The binder covers a patch of bacterial ferredoxin where a cysteine-rich loop, with exposed hydrophobic side chains, lies beside a short acidic helix. All structures here are predicted, and each verdict on binding comes from scoring those models, not from measurement.

Target sequence: MARLVVIRRDGAESVIEAGDGRSVMELIRDHGIDEMLAMCGGCCSCATCHVHIVDLAFADRLPPMSGEESDLLDSARSRDATSRLSCQIPFTEALDGLRVTIAEEA

Starting binder: SMLARQIAEAKRLVEEAKKYKMSYPTLMEIHFLVNRLLRIAKHNGGSEAQKDTLRDLNNEIVKVAAPEHNRLKREGKLPKHQ

Co-folded model of the target and the binder:
């Protein structure tokens, strides 16, 4: 089991314990955090699962951003160097302690 | 240009979505259209003004669709695949 820490838009933290097998988006959505819209359901056709990675020390443990992910993130004015689509991050034990903030809407 | 005409049509659809009640599937089609046009603009020499317009339209359509998305999610009525 590993911990995912989700910082909601009001600053409140939610801690989700999970094993492997689901994406960061799925964990956030399944935990009942309504701010995670994920309108495309993880098909990489929208940017509504956009999160910011709080601690960039995790960067080496995340899969590389694909061109499709980058194109979708360009639709979000809040995109910065910490931005990822959470549906593109498989959650694994290697990501124990990962902290993300839910980005402002697209 | 073809891109300019497509952006104008997307703008019209988003303005209609703000004025009239549209079904959730229709709102999602508009959202996907705007995302597709932004990708086209990025890779086919669209201007920064065109891309900025598409970003604004994306934000507007998400704001229109989000309450209906959340209502359908609470009711267990979201389409399984978008």
């Amino acid at each position: 089991m590993a911990r995912l820490v989700v910082i909601r838009r009001d600053g409140a933290e939610s801690v989700i314990e999970a094993g492997d097998g689901r994406s960061v988006m799925e964990l956030i959505r399944d935990h009942g955090i309504d701010e995670m819209l994920a309108m495309c359901g993880g098909c990489c056709s929208c940017a509504t699962c956009h999160v910011h990675i709080v601690d960039l020390a995790f960067a080496d443990r995340l899969p590389p951003m694909s061109g499709e992910e980058s194109d979708l993130l360009d639709s979000a004015r809040s995109r910065d160097a910490t931005s990822r689509l959470s549906c593109q991050i498989p959650f694994t034990e290697a990501l124990d302690g990962l902290r993300v903030t839910i980005a402002e809407e697209a | 240009s073809m891109l300019a005409r497509q952006i104008a049509e997307a703008k019209r659809l988003v303005e209609e979505a703000k004025k009239y009640k549209m079904s959730y599937p229709t709102l999602m089609e508009i959202h996907f259209l705007v995302n597709r046009l932004l990708r086209i603009a990025k890779h086919n020499g669209g201007s920064e003004a065109q891309k900025d317009t598409l970003r604004d339209l994306n934000n507007e359509i998400v704001k229109v669709a989000a309450p209906e998305h959340n209502r359908l999610k609470r009711e267990g009525k979201l389409p399984k695949h978008q």

The 82-residue minibinder engages through its second and third helices. Its R39, K42 and H43 meet target D71, K42 also pairs with target D74, and its D52 and D56 form salt bridges with target R77. Binder M28, A66 and H69 cover the target's hydrophobic L37 and M39. Each step mutates the current lead, initially this design.

N35F+L38M leaves computed binding about where it was. In helix 2, F35 trades a hydrogen bond to the backbone of target S45 for wider contact with target C46, A47, L72 and S75, while M38 rests against S75 as leucine did. Gain and loss may cancel, and the start remains the lead.

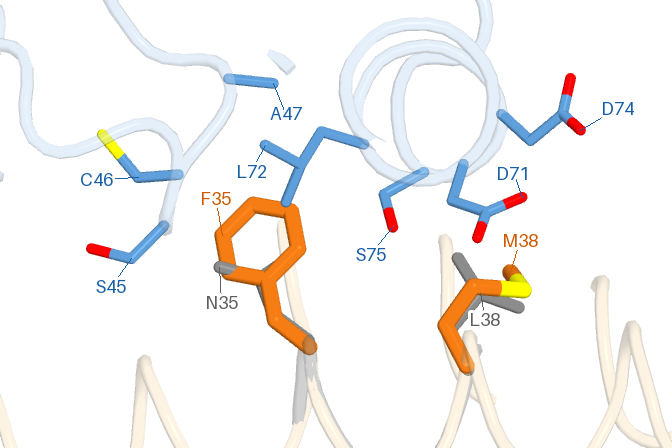
N35F+L38M near target S45, C46, L72 and S75, with old side chains gray, new ones orange and target residues blue. Here and below, any dashes link polar atoms that lie close in one sampled model; a bond that most other predictions lack is treated as absent in the text.

H31F+D56Q is predicted to impair binding. In the lead, H31 of helix 2 lies against target C46, and D56 of helix 3 pairs with target R77. The mutant cannot be placed reliably, so blaming the lost charge is only a conjecture.

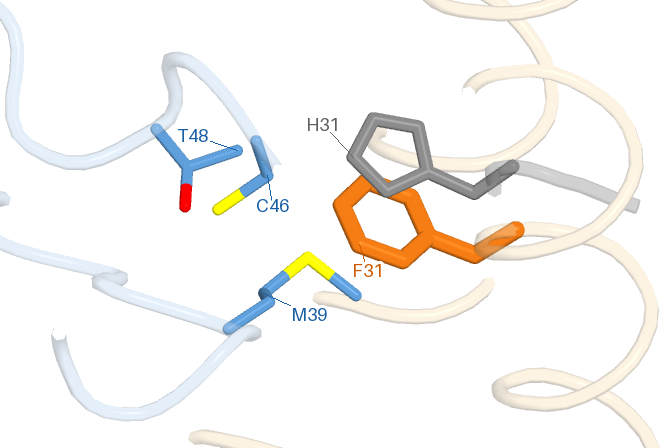
H31F beside target M39, C46 and T48.

A65W is inferior by the score. This helix 3 alanine only grazes target M39, and with tryptophan the model settles on no dependable arrangement. There is probably too little room for so large a ring.

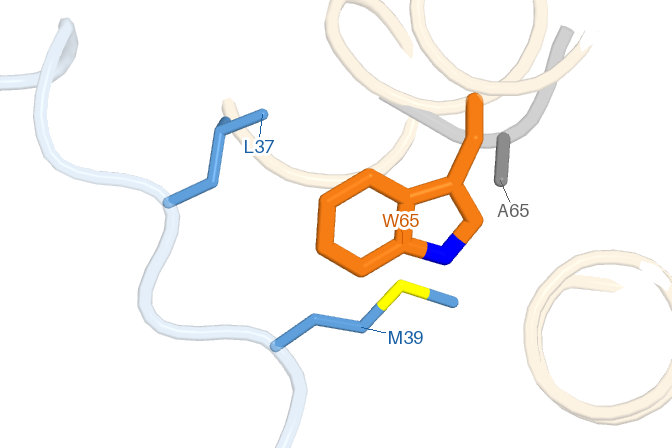
A65W with target L37 and M39.

With N44G+N59E, the score is essentially unchanged. Binder loop position 44 has no lasting contact either way. In helix 3, N59 brushes target E105, whereas E59 leans on target A106, to no evident benefit.

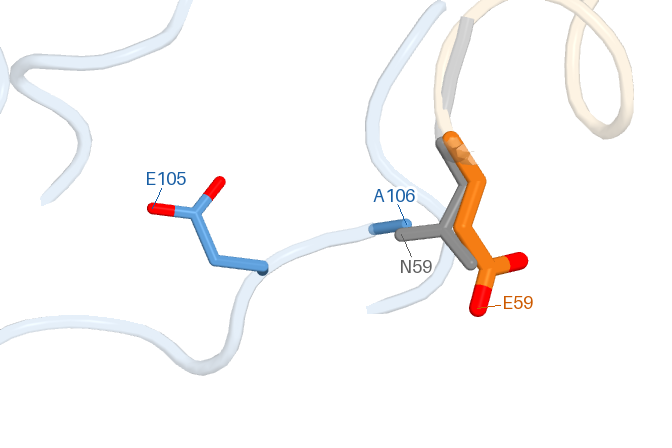
N59E next to target E105 and A106.

F32S makes little difference to predicted binding. Removing this helix 2 ring gives up contact with target C40 and S45, and binder N35 also lets go of target S45 and L72. Those contacts appear dispensable here, though nothing in the model explains why.

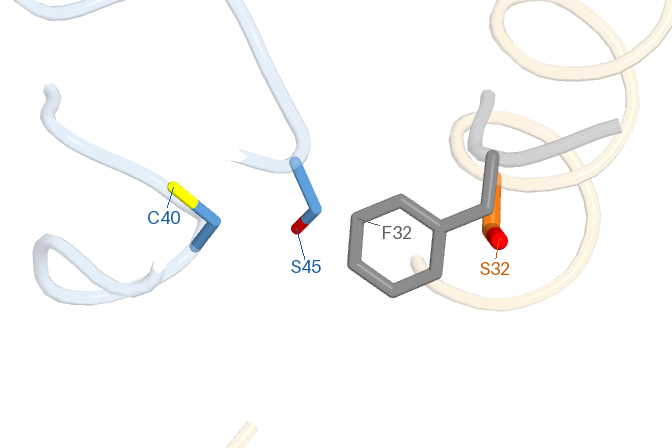
F32S opposite target C40 and S45.

Computed binding goes up with N70R+K73V, which becomes the current lead. Late in helix 3, N70 only skimmed the target, whereas R70 lies along target L37 and forms a salt bridge with target E105, despite the like charge of target R9 nearby. V73 forfeits the lysine's bridge to target D34, while the binder's tail makes new contacts, K80 with target R29 and H81 with target M25 and E26. Either mutation could be responsible.

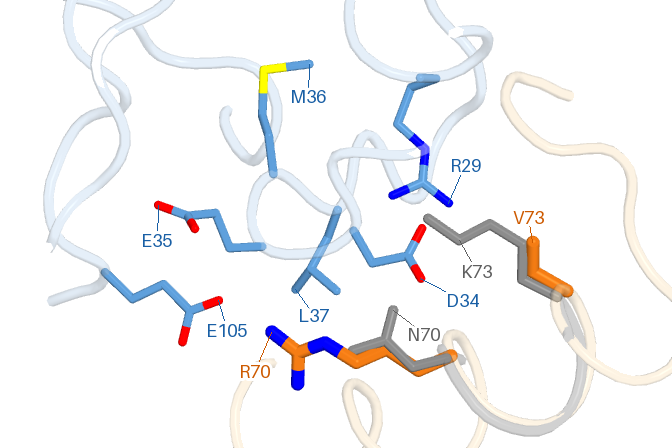
N70R+K73V among target R29, D34, L37 and E105.

K42R+H69M scores level with the new lead and is not kept. In helix 2, R42 preserves the bridges to target D71 and D74, although it comes near target R79. In helix 3, M69 covers target L37 and M39 as histidine did. Both replacements seem to do the old job.

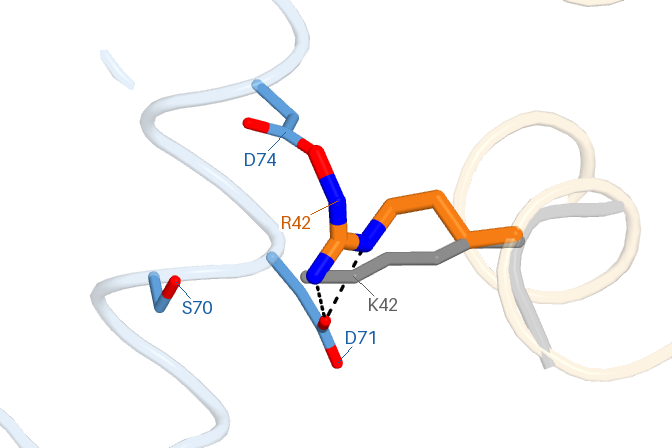
K42R facing target S70, D71 and D74.

L38H is predicted to improve binding greatly and is carried forward. Leucine simply rested against target S75. Histidine keeps that contact, extends to target D74 and hydrogen-bonds to its backbone, while binder N58 gains a hydrogen bond to S75. This single mutation in helix 2 earns the credit, plausibly because its ring can satisfy a polar backbone group that leucine cannot.

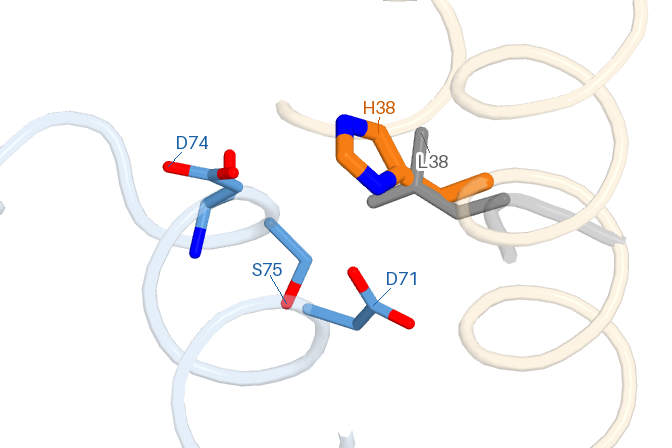
L38H alongside target D71, D74 and S75.

R39V+A66E sends computed binding down. V39 in helix 2 still touches target D71 but cannot form the salt bridge. E66 in helix 3 stays on target L37 while bringing negative charge close to target E105, and binder N58 loses its hydrogen bond. Both mutations look electrostatically unfavorable, and their shares cannot be separated.

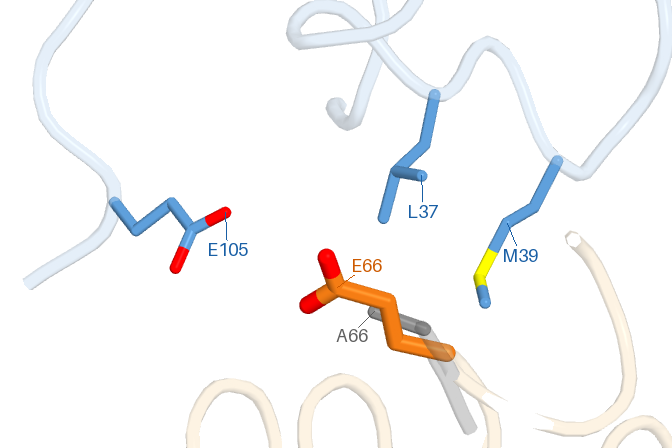
A66E near target L37, M39 and E105.

By the score, K42S+V62Q is inferior to the current lead. Serine loses the bridges to target D71 and D74, while Q62 in helix 3 retains valine's contact with target T48. Since arginine is tolerated at binder position 42, the missing long, positive side chain is the likelier cause.

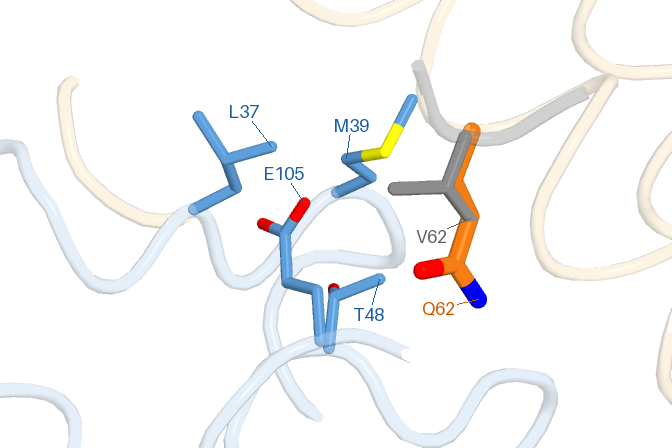
V62Q with target L37, M39, T48 and E105.

R39G+A66Y is predicted to impair binding severely. No trustworthy complex emerges, so any explanation rests on the old contacts. Glycine removes a bridge to target D71 and may loosen helix 2, while tyrosine may crowd target L37 where alanine fitted.

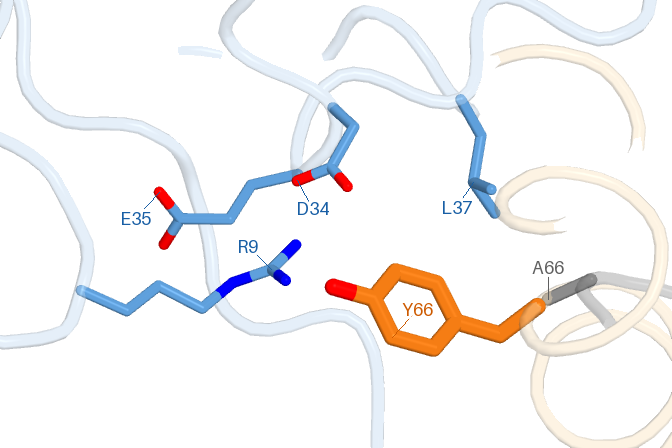
A66Y amid target R9, D34, E35 and L37.

Computed binding holds steady with H31Y+K80F, so the lead stands. Y31 keeps target C46, adds target M39 and hydrogen-bonds to the backbone of target A47. In the tail, F80 still touches target R29 but without the former backbone hydrogen bond. Binder N35 and N58 lose hydrogen bonds too, perhaps offsetting the tyrosine's gains.

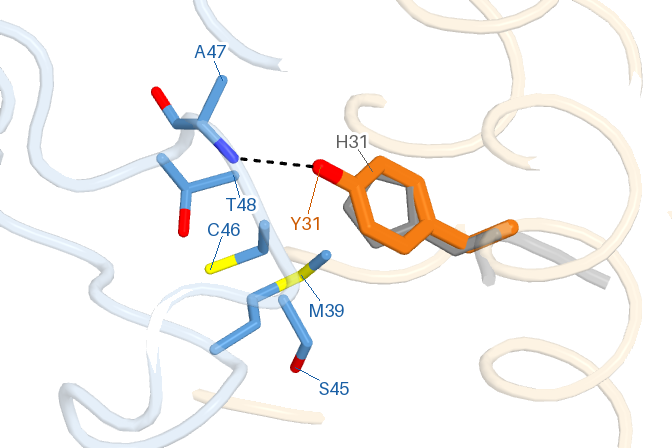
H31Y by target M39, C46 and A47.

N59H+H81N is neither superior nor inferior by the score, and is set aside. H59 hydrogen-bonds to target R77 and the backbone of target A106, but binder D52 and R55 lose their hold on R77. N81 keeps a hydrogen bond to target D30 while shedding contact with target M25, E26 and R29. Even with new polar contacts from binder N35, N58 and R70, this looks like an even exchange.

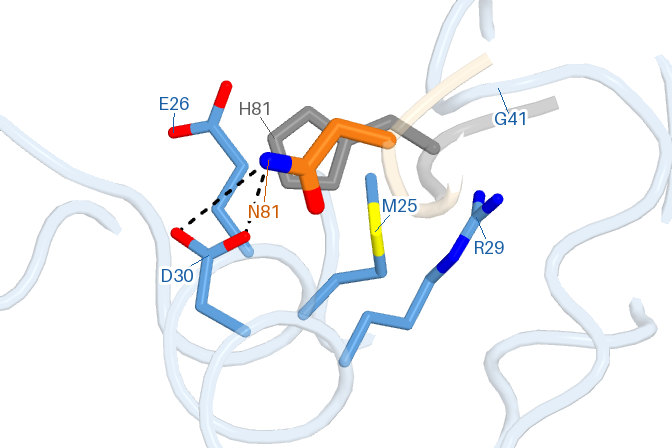
H81N and target M25, E26, R29 and D30.

With M28I+R55A, computed binding goes down. I28 in helix 2 still meets target M39. In helix 3, A55 touches target R77 but loses the arginine's contact with target S75 and its hydrogen bond to the backbone of target D74. That loss is the more visible suspect, and a regained bridge from binder R70 to target E105 does not compensate.

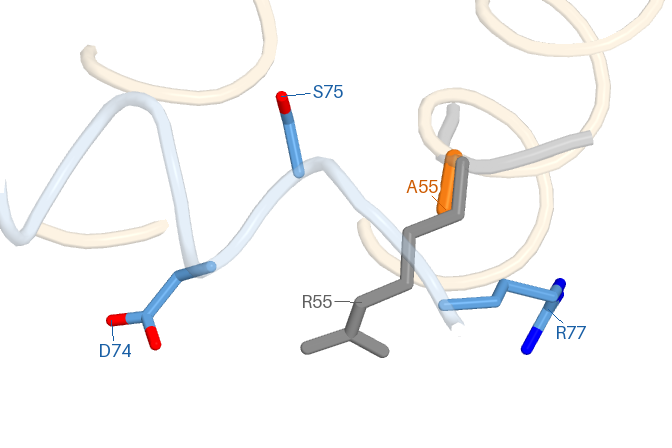
R55A across from target D74, S75 and R77.

F32I+H38Q is far inferior by the score, and its placement on the target is uncertain. Serine was tolerated at binder position 32, so suspicion falls on losing the fit of H38 against target D74 and S75, which glutamine may not reproduce despite being polar. A penalty from branched isoleucine in helix 2 cannot be excluded.

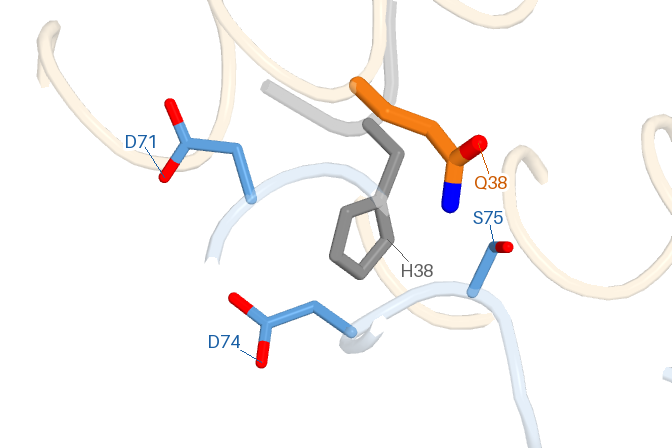
H38Q near target D71, D74 and S75.

N35I+N59A raises computed binding sharply and takes the lead. I35 sits against target C46, giving up the asparagine's contacts with target S45 and L72, and A59 hardly reaches target A106. Binder N58 gains a hydrogen bond to the backbone of target S75, and binder R70 gains one to the backbone of target E35, plus the bridge to target E105. Meanwhile binder H31 leaves target C46, and binder D52 loses its bridge to target R77. A compact hydrophobic residue at 35 and a smaller one at 59 may let the helices seat better, but neither mutation is tested alone.

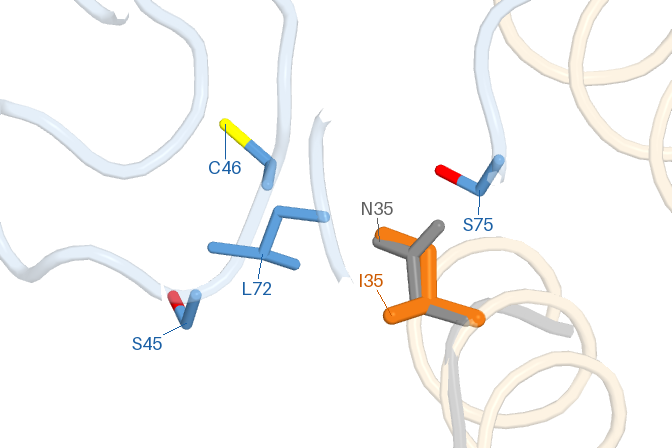
N35I with target S45, C46, L72 and S75.

The best design overall is therefore N35I+L38H+N59A+N70R+K73V, far superior to the start by the score and with a confidently predicted interface.

Final binder: SMLARQIAEAKRLVEEAKKYKMSYPTLMEIHFLVIRLHRIAKHNGGSEAQKDTLRDLNAEIVKVAAPEHRRLVREGKLPKHQ

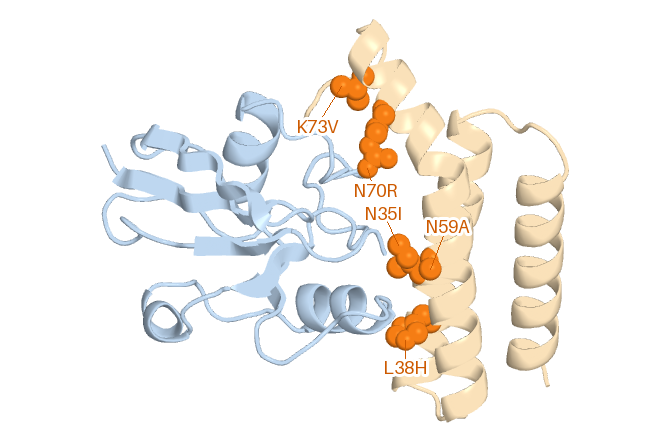
The whole final complex, with the target pale blue, the binder pale orange and side chains that differ from the start as orange spheres.

The predictions favor a binder that meets target D71 and D74 with long, positive side chains at positions 39 and 42, and supplies hydrogen bonds around target D74 and S75 through H38, R55 and N58. Histidine at 38 has the clearest support. Binder D56 is best left acidic opposite target R77, with M28, a small A66 and H69 covering target L37 and M39. Isoleucine at 35 with alanine at 59, and arginine at 70 with valine at 73, are each favored as a pair.

The same predictions argue against bulk at binder position 65 and, on the less direct evidence of paired mutations, against large or acidic residues at 66, glutamine at 38, and short, neutral replacements at 39, 42 or 55.